An arginine sits in a loop of our target, a SnoaL-like domain-containing protein, offering a binder both a positive charge and a long side chain to lie against. The structures and outcomes we follow all come from computer prediction, with nothing measured at the bench.

Here is the target: MPTPEPDPTLAMLRRLENAVNAHDLDAVVDCFASDYLNETPAHPARGFTGSEQVRRNWTEIFGGVPDLRARVLRWAVDGDTIWGEWEMVGTRRDGHPHLMRGVIVFGVDDGRAKWSRFYLEPVDDSPVGVEPTVHAQVGAR

And here is our starting minibinder, of 66 residues: MKRKISAEELKEGYEEFKKSEYYKKYGKNDSLLFAGLYKFLKDKNVEMDKELFKMIDKMLDKVLKK

Backbone model:
Amino acid sequence: MPTPEPDPTLAMLRRLENAVNAHDLDAVVDCFASDYLNETPAHPARGFTGSEQVRRNWTEIFGGVPDLRARVLRWAVDGDTIWGEWEMVGTRRDGHPHLMRGVIVFGVDDGRAKWSRFYLEPVDDSPVGVEPTVHAQVGAR
Amino acid sequence: MKRKISAEELKEGYEEFKKSEYYKKYGKNDSLLFAGLYKFLKDKNVEMDKELFKMIDKMLDKVLKK
């Protein structure tokens, strides 16, 4: 009995999740097109082009967080676009916790990420609540 | 059963790590050297704690002459 073919956008997302958890740099890079476009809309200057930068970034990440684990908590697919909610957890070399959360939006082509909008950020575990935060954001003193 | 190791045992472990498949995969990139050694020691059932991380950093600073 043939099984239903998995969604190729979800398959790419799962392949990336597995590659990250294996700390397999080549497998991570293989999830991206050679001309991959990474946008970071909340931090526009951090955007980049090309899977060679993916290799450099993940070399540093794996070197700095040797126990890094990643989880895709939830996801949604529309055509060739997938929204994944990620959590990445580990311990930095100085012993401080490493905790990232957010959404990464991938456009998938031929089983690889062609572009992304990257909204993954360090978790701010500050006890400051929502009212002071909104107050500060709108410039009220 | 996880075990703690001394600084002397870490130095010995580093020499064994350099002969391992972890060194072949990670050890030739200075940026991955800490992570490679981490994985080697974890595979040897060494306890992964902040004290070990500090010892590894100290040793690698000397090895890399920085």

That arginine is the target's Arg93, and the binder meets it with Phe34 from helix 3 and Phe53 and Asp57 from helix 4. Helix 3 also covers the target's Pro66 and its helical residues Thr59 and Phe62. Every mutation is in the binder, and each candidate is compared with its parent, the best design so far.

We begin with Lys50His and Asp57Glu, both in helix 4. The lysine rests on target Gly95, and the aspartate forms a salt bridge with Arg93. The pair is predicted to impair binding. No reliable complex emerges, and we cannot divide the blame between the two.

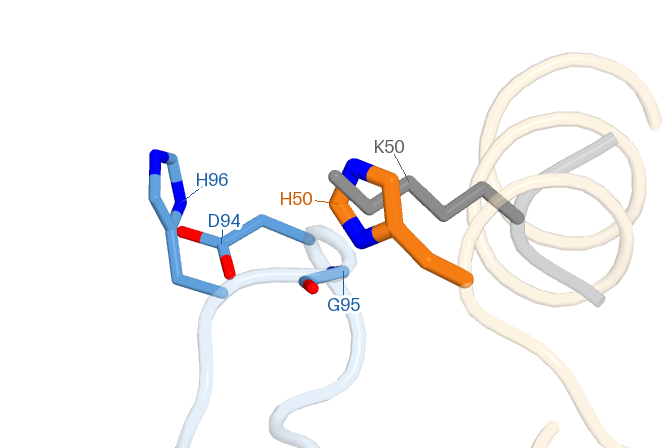
Lys50His near target Asp94, Gly95 and His96, with the old side chain gray, the new one orange and target residues blue. In every panel, a dashed line is a polar contact in that particular model; the text counts only contacts that most of the models share.

Next come Asn29Ile and Leu32Tyr. The loop asparagine grazes target Thr59, while the leucine lies against Thr59 and Phe62. This combination is predicted to be damaging, and the binder's placement becomes uncertain. Tyrosine may be too bulky here, though the loop mutation could also contribute.

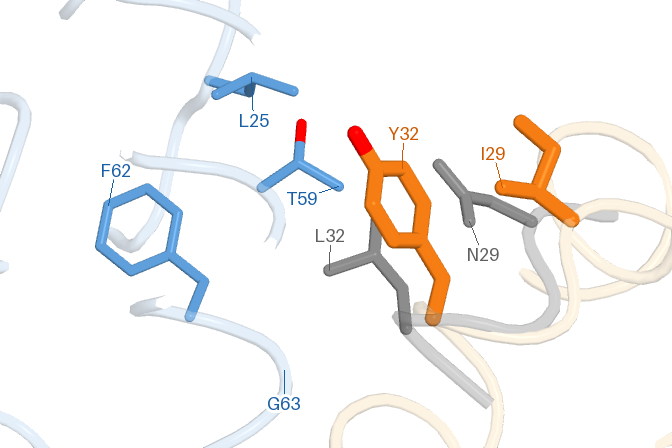
Leu32Tyr and Asn29Ile, overlaid on the parent's pose, near target Thr59 and Phe62.

Lys50Glu reverses the charge beside target Gly95. It is predicted to impair binding. We have no dependable structure, but repulsion from the target's nearby Asp94 is a plausible cause.

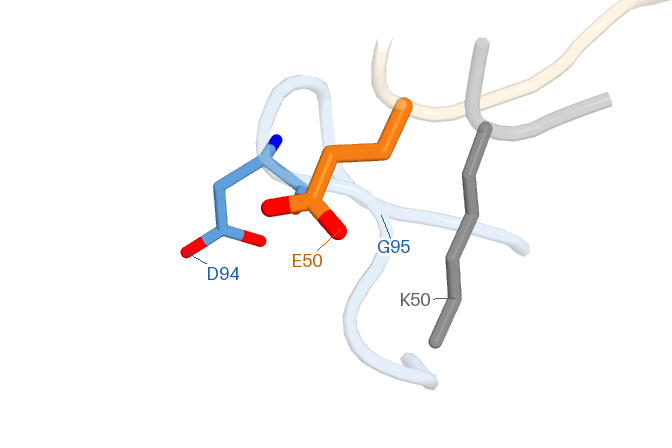
Lys50Glu beside target Asp94 and Gly95.

Now take Tyr26Glu with Lys39Leu. The tyrosine, in helix 2, hydrogen-bonds to the backbone of target His23; the lysine, in helix 3, bonds to His23 and the backbone of Pro66. The change is predicted to be damaging, leaving the complex unresolved. Neither new side chain normally donates a hydrogen bond, which may be why.

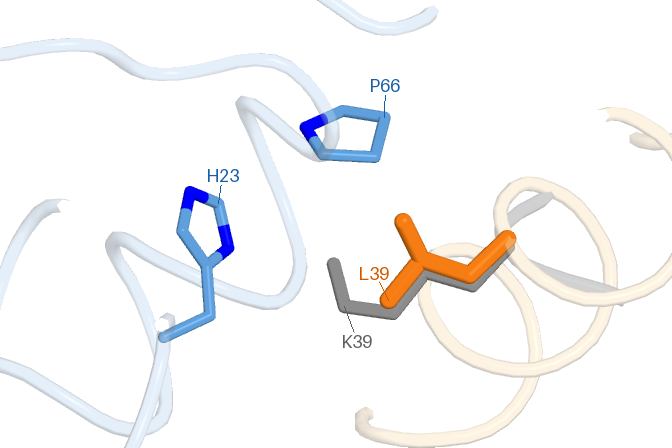
Lys39Leu, overlaid on the parent's pose, near target His23 and Pro66.

Leu60Val in helix 4 and Lys65Gly in the tail alter residues with no steady hold on the target. Together they are predicted to improve binding greatly, and this becomes the parent. Val60 only brushes Arg93, but binder Ser31 gains a hydrogen bond to target Glu60, and Phe53 now reaches target Pro66 and Arg92. Perhaps the helices settle differently, though we cannot credit either mutation alone.

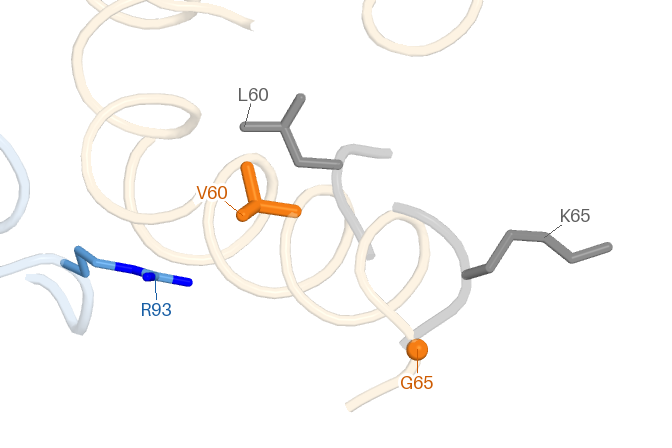
Leu60Val and Lys65Gly, with target Arg93.

In helix 3, Ser31Ala changes the serine bonded to target Glu60, and Asp43Ser changes a residue without a lasting contact. The pair is predicted to be tolerated, with no real gain, so the parent stays. Ala31 lightly touches target Thr59, Glu60 and Gly63, suggesting that the hydrogen bond is dispensable.

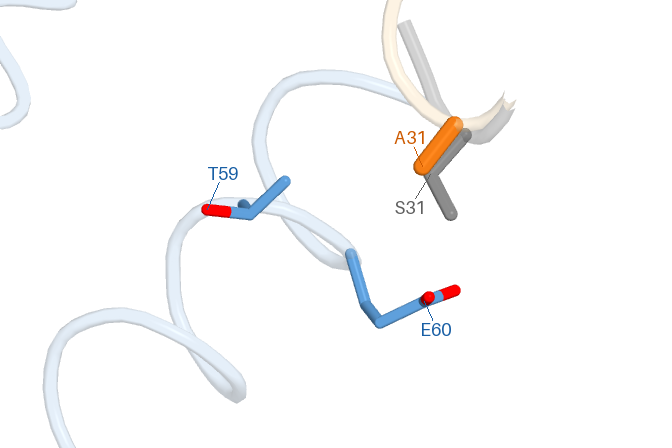
Ser31Ala beside target Thr59 and Glu60.

Consider Tyr38Thr with Asp57Glu. The tyrosine, in helix 3, covers target Pro66 and Asp67, and the aspartate pairs with Arg93. This candidate is predicted to be severely damaging and has no trustworthy pose. Aromatic rings stack well on proline, so losing one may be costly, but the longer acid could share responsibility.

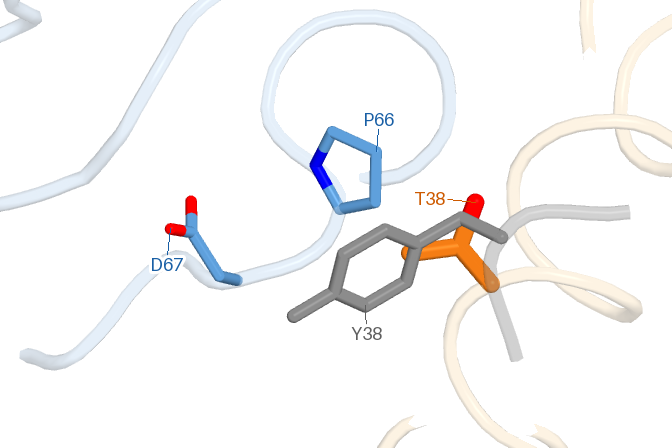
Tyr38Thr beside target Pro66 and Asp67.

Lys50Leu puts a hydrophobic side chain where lysine meets target Gly95. It is predicted to impair binding. Leucine keeps that contact, while binder Phe53 loses touch with Pro66. Since leucine and glutamate both fall short, as does the pair containing histidine, lysine's positive charge probably matters here.

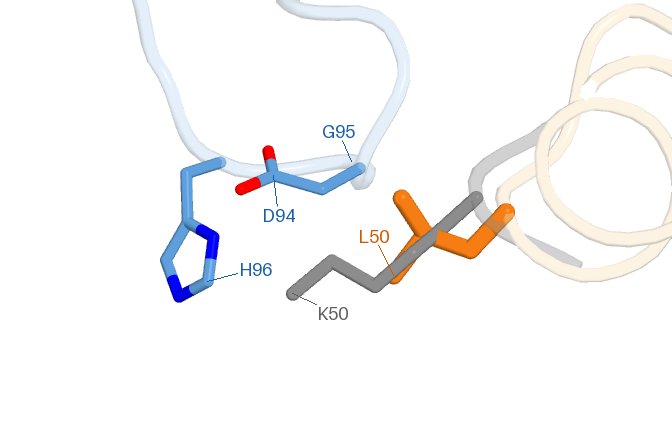
Lys50Leu near target Asp94, Gly95 and His96.

Asn29Glu and Lys54Asp introduce two acids. The asparagine skims target Thr59, and the lysine, in helix 4, skims Arg93 and Asp94. They are predicted to impair binding sharply, and no clear docking remains. Added negative charge may repel the target's Asp94 or Glu60.

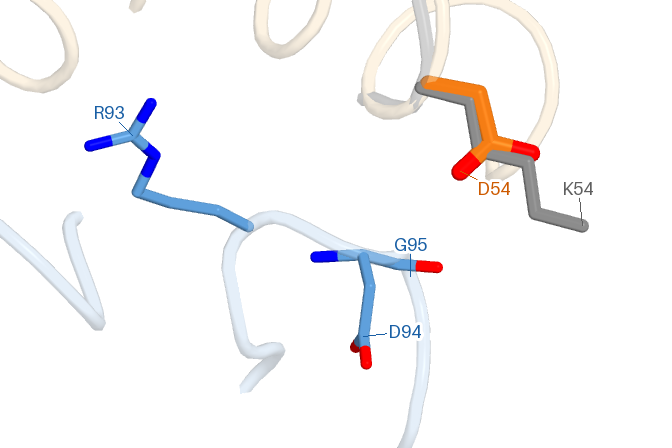
Lys54Asp, overlaid on the parent's pose, near target Arg93, Asp94 and Gly95.

What about Phe34Trp with Phe53Gln? Both rings contact target Pro66 and Arg93, and Phe53 also meets Thr91 and Arg92. The combination is predicted to be highly damaging. Without a credible complex, we can only suspect crowding from tryptophan, lost ring packing at 53, or both.

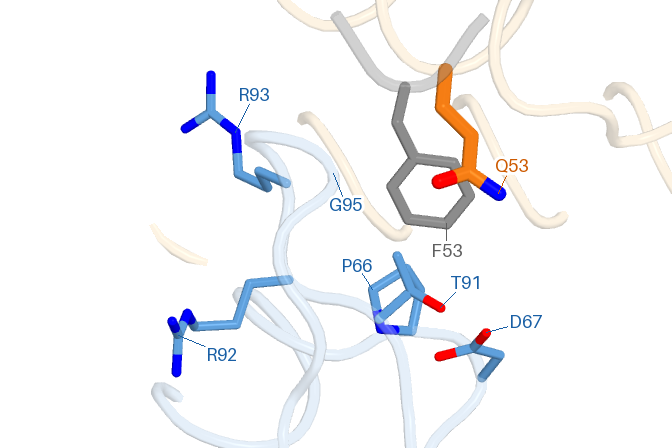
Phe53Gln among target Pro66, Thr91, Arg92 and Arg93.

Asn29Gln lengthens the amide near target Thr59, while Phe34Tyr adds a hydroxyl to the ring on Pro66 and Arg93. These are predicted to impair binding greatly, and the pose is uncertain. The hydroxyl might lack room or a partner, although we cannot clear the glutamine.

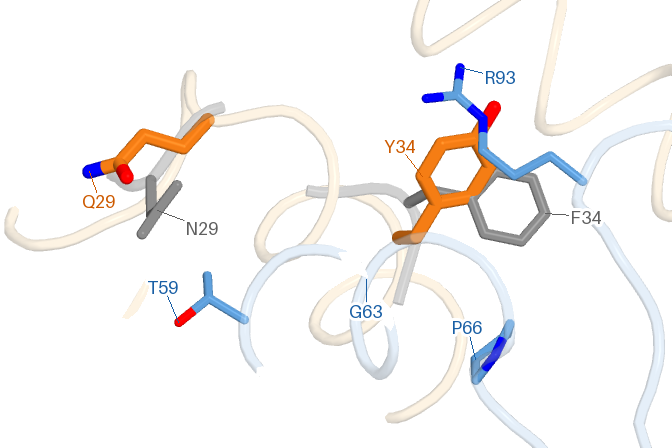
Phe34Tyr and Asn29Gln, overlaid on the parent's pose, near target Thr59, Gly63, Pro66 and Arg93.

Asp43Ser now comes with Ile56Met, in helix 4. Neither original residue consistently touches the target. The pair is predicted to be advantageous, and we carry both forward. The new residues make no steady contact either, so the contacts do not explain the gain.

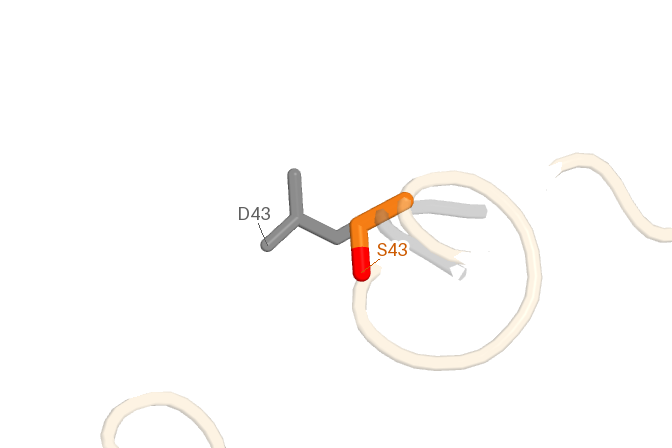
Asp43Ser, with no target residue close enough to draw.

Here is Asp57Glu by itself, at the aspartate that lies against target Arg93 and pairs with its charge. It is predicted to be damaging. Glutamate still touches the arginine but loses the salt bridge, even as binder Lys39 gains a hydrogen bond to target His23. The extra carbon seems to carry the charge out of position.

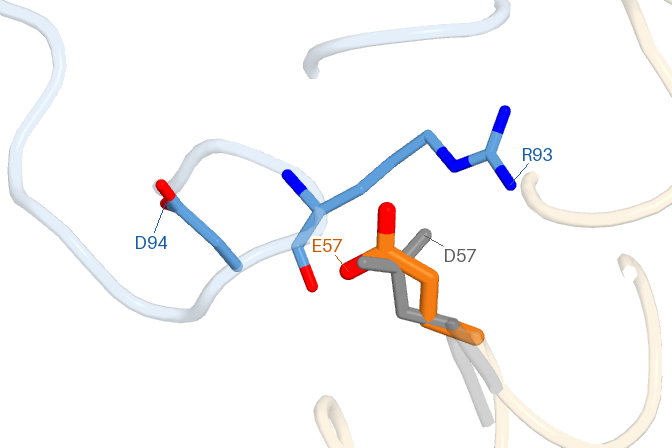
Asp57Glu beside target Arg93 and Asp94.

Phe34Leu exchanges the ring on target Pro66 and Arg93 for a branched side chain. It is predicted to impair binding severely, and no convincing arrangement is found. Hydrophobicity alone appears insufficient; along with the tryptophan and tyrosine candidates, this suggests a site fitted to phenylalanine's size and flat face.

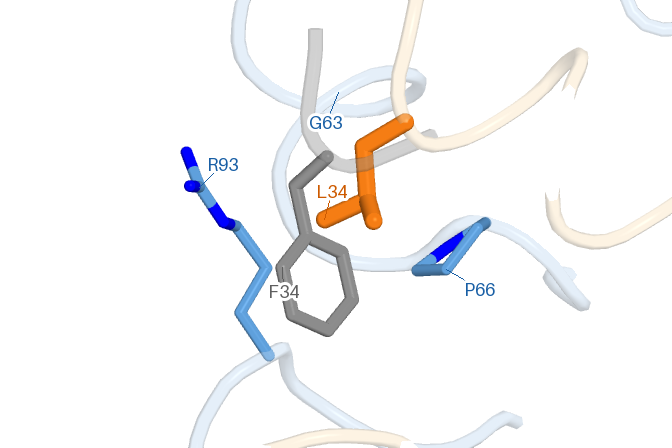
Phe34Leu near target Gly63, Pro66 and Arg93.

Phe53His changes the ring that, in this parent, touches target Pro66, Thr91, Arg92, Arg93 and Gly95. It is predicted to improve binding, giving us a new parent. Histidine keeps only Thr91, Arg93 and Gly95, while binder Asp57 gains a backbone hydrogen bond with Arg93. A smaller, polar ring may suit this loop while preserving flat packing that glutamine cannot match.

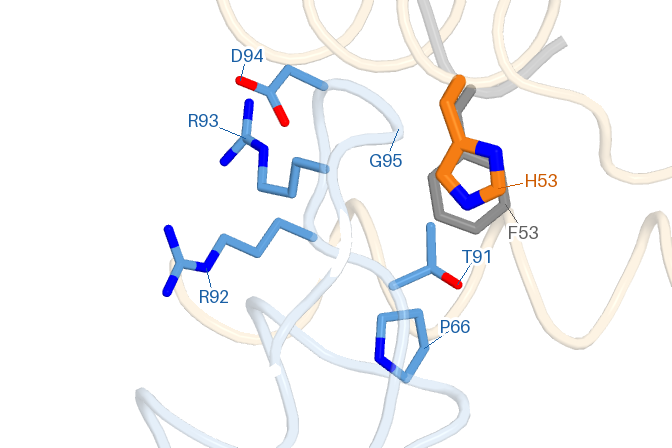
Phe53His beside target Pro66 and the stretch from Thr91 to Gly95.

Leu32Ile moves a branch in the side chain resting on target Thr59 and Phe62. It is predicted to be very damaging, with no well-defined complex. Branching next to the backbone may spoil the fit or strain helix 3, and a need for leucine's shape would also agree with the tyrosine candidate.

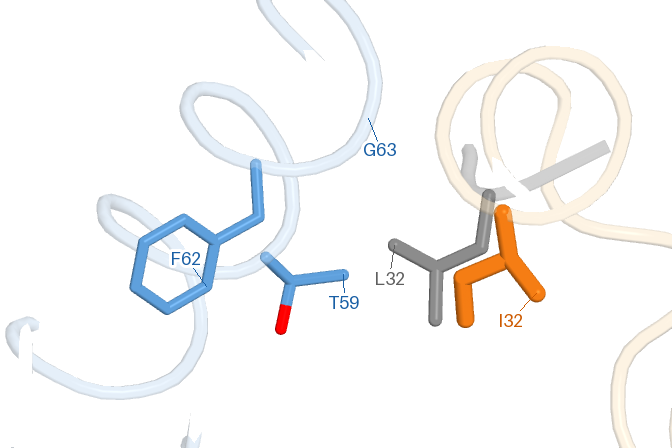
Leu32Ile, overlaid on the parent's pose, near target Thr59, Phe62 and Gly63.

Ser31His and Asp57Pro replace the partners of target Glu60 and Arg93, respectively. Together they are predicted to impair binding heavily, and the binder cannot be placed reliably. Proline removes the charge and probably distorts helix 4, though histidine's bulk may also count.

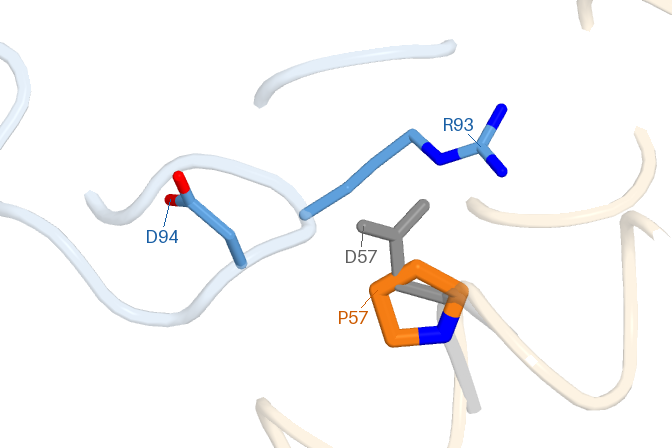
Asp57Pro, overlaid on the parent's pose, near target Arg93 and Asp94.

Our best design therefore carries Asp43Ser, Phe53His, Ile56Met, Leu60Val and Lys65Gly. Its interface is modelled with confidence, and it is predicted to bind far better than the start.

Its sequence is: MKRKISAEELKEGYEEFKKSEYYKKYGKNDSLLFAGLYKFLKSKNVEMDKELHKMMDKMVDKVLGK

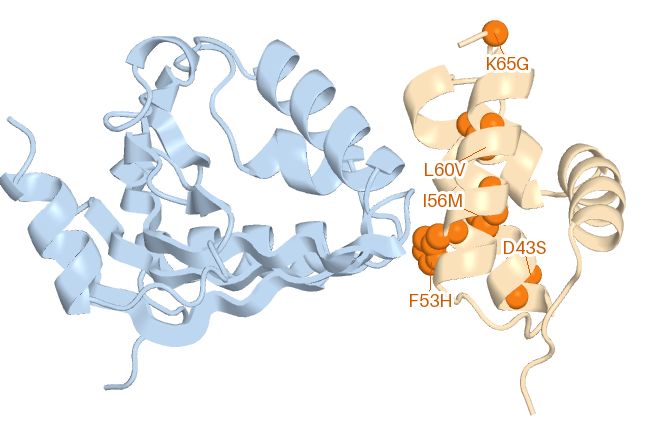
The final complex, with the target pale blue, the binder pale orange and side chains that differ from the start as orange spheres.

So what does this target want? The predictions favor surrounding its Arg93 with phenylalanine at binder position 34, histidine at 53 and a short acid, aspartate, at 57, with binder Asp61 adding a second salt bridge. Along helix 3, they favor leucine at 32 against target Thr59 and Phe62. The binder's Ala35, Tyr38 and Lys39 gather around target Pro66, though none is tested alone. At 50 they favor lysine, which ends up against target Gly95 and hydrogen-bonded to His96.

The predictions argue against acids at 50 and probably 54, near the target's Asp94, and against even conservative swaps at 32, 34 and 57. Position 31 appears to accept alanine, and positions with little or no target contact are worth varying, since paired mutations there bring predicted gains.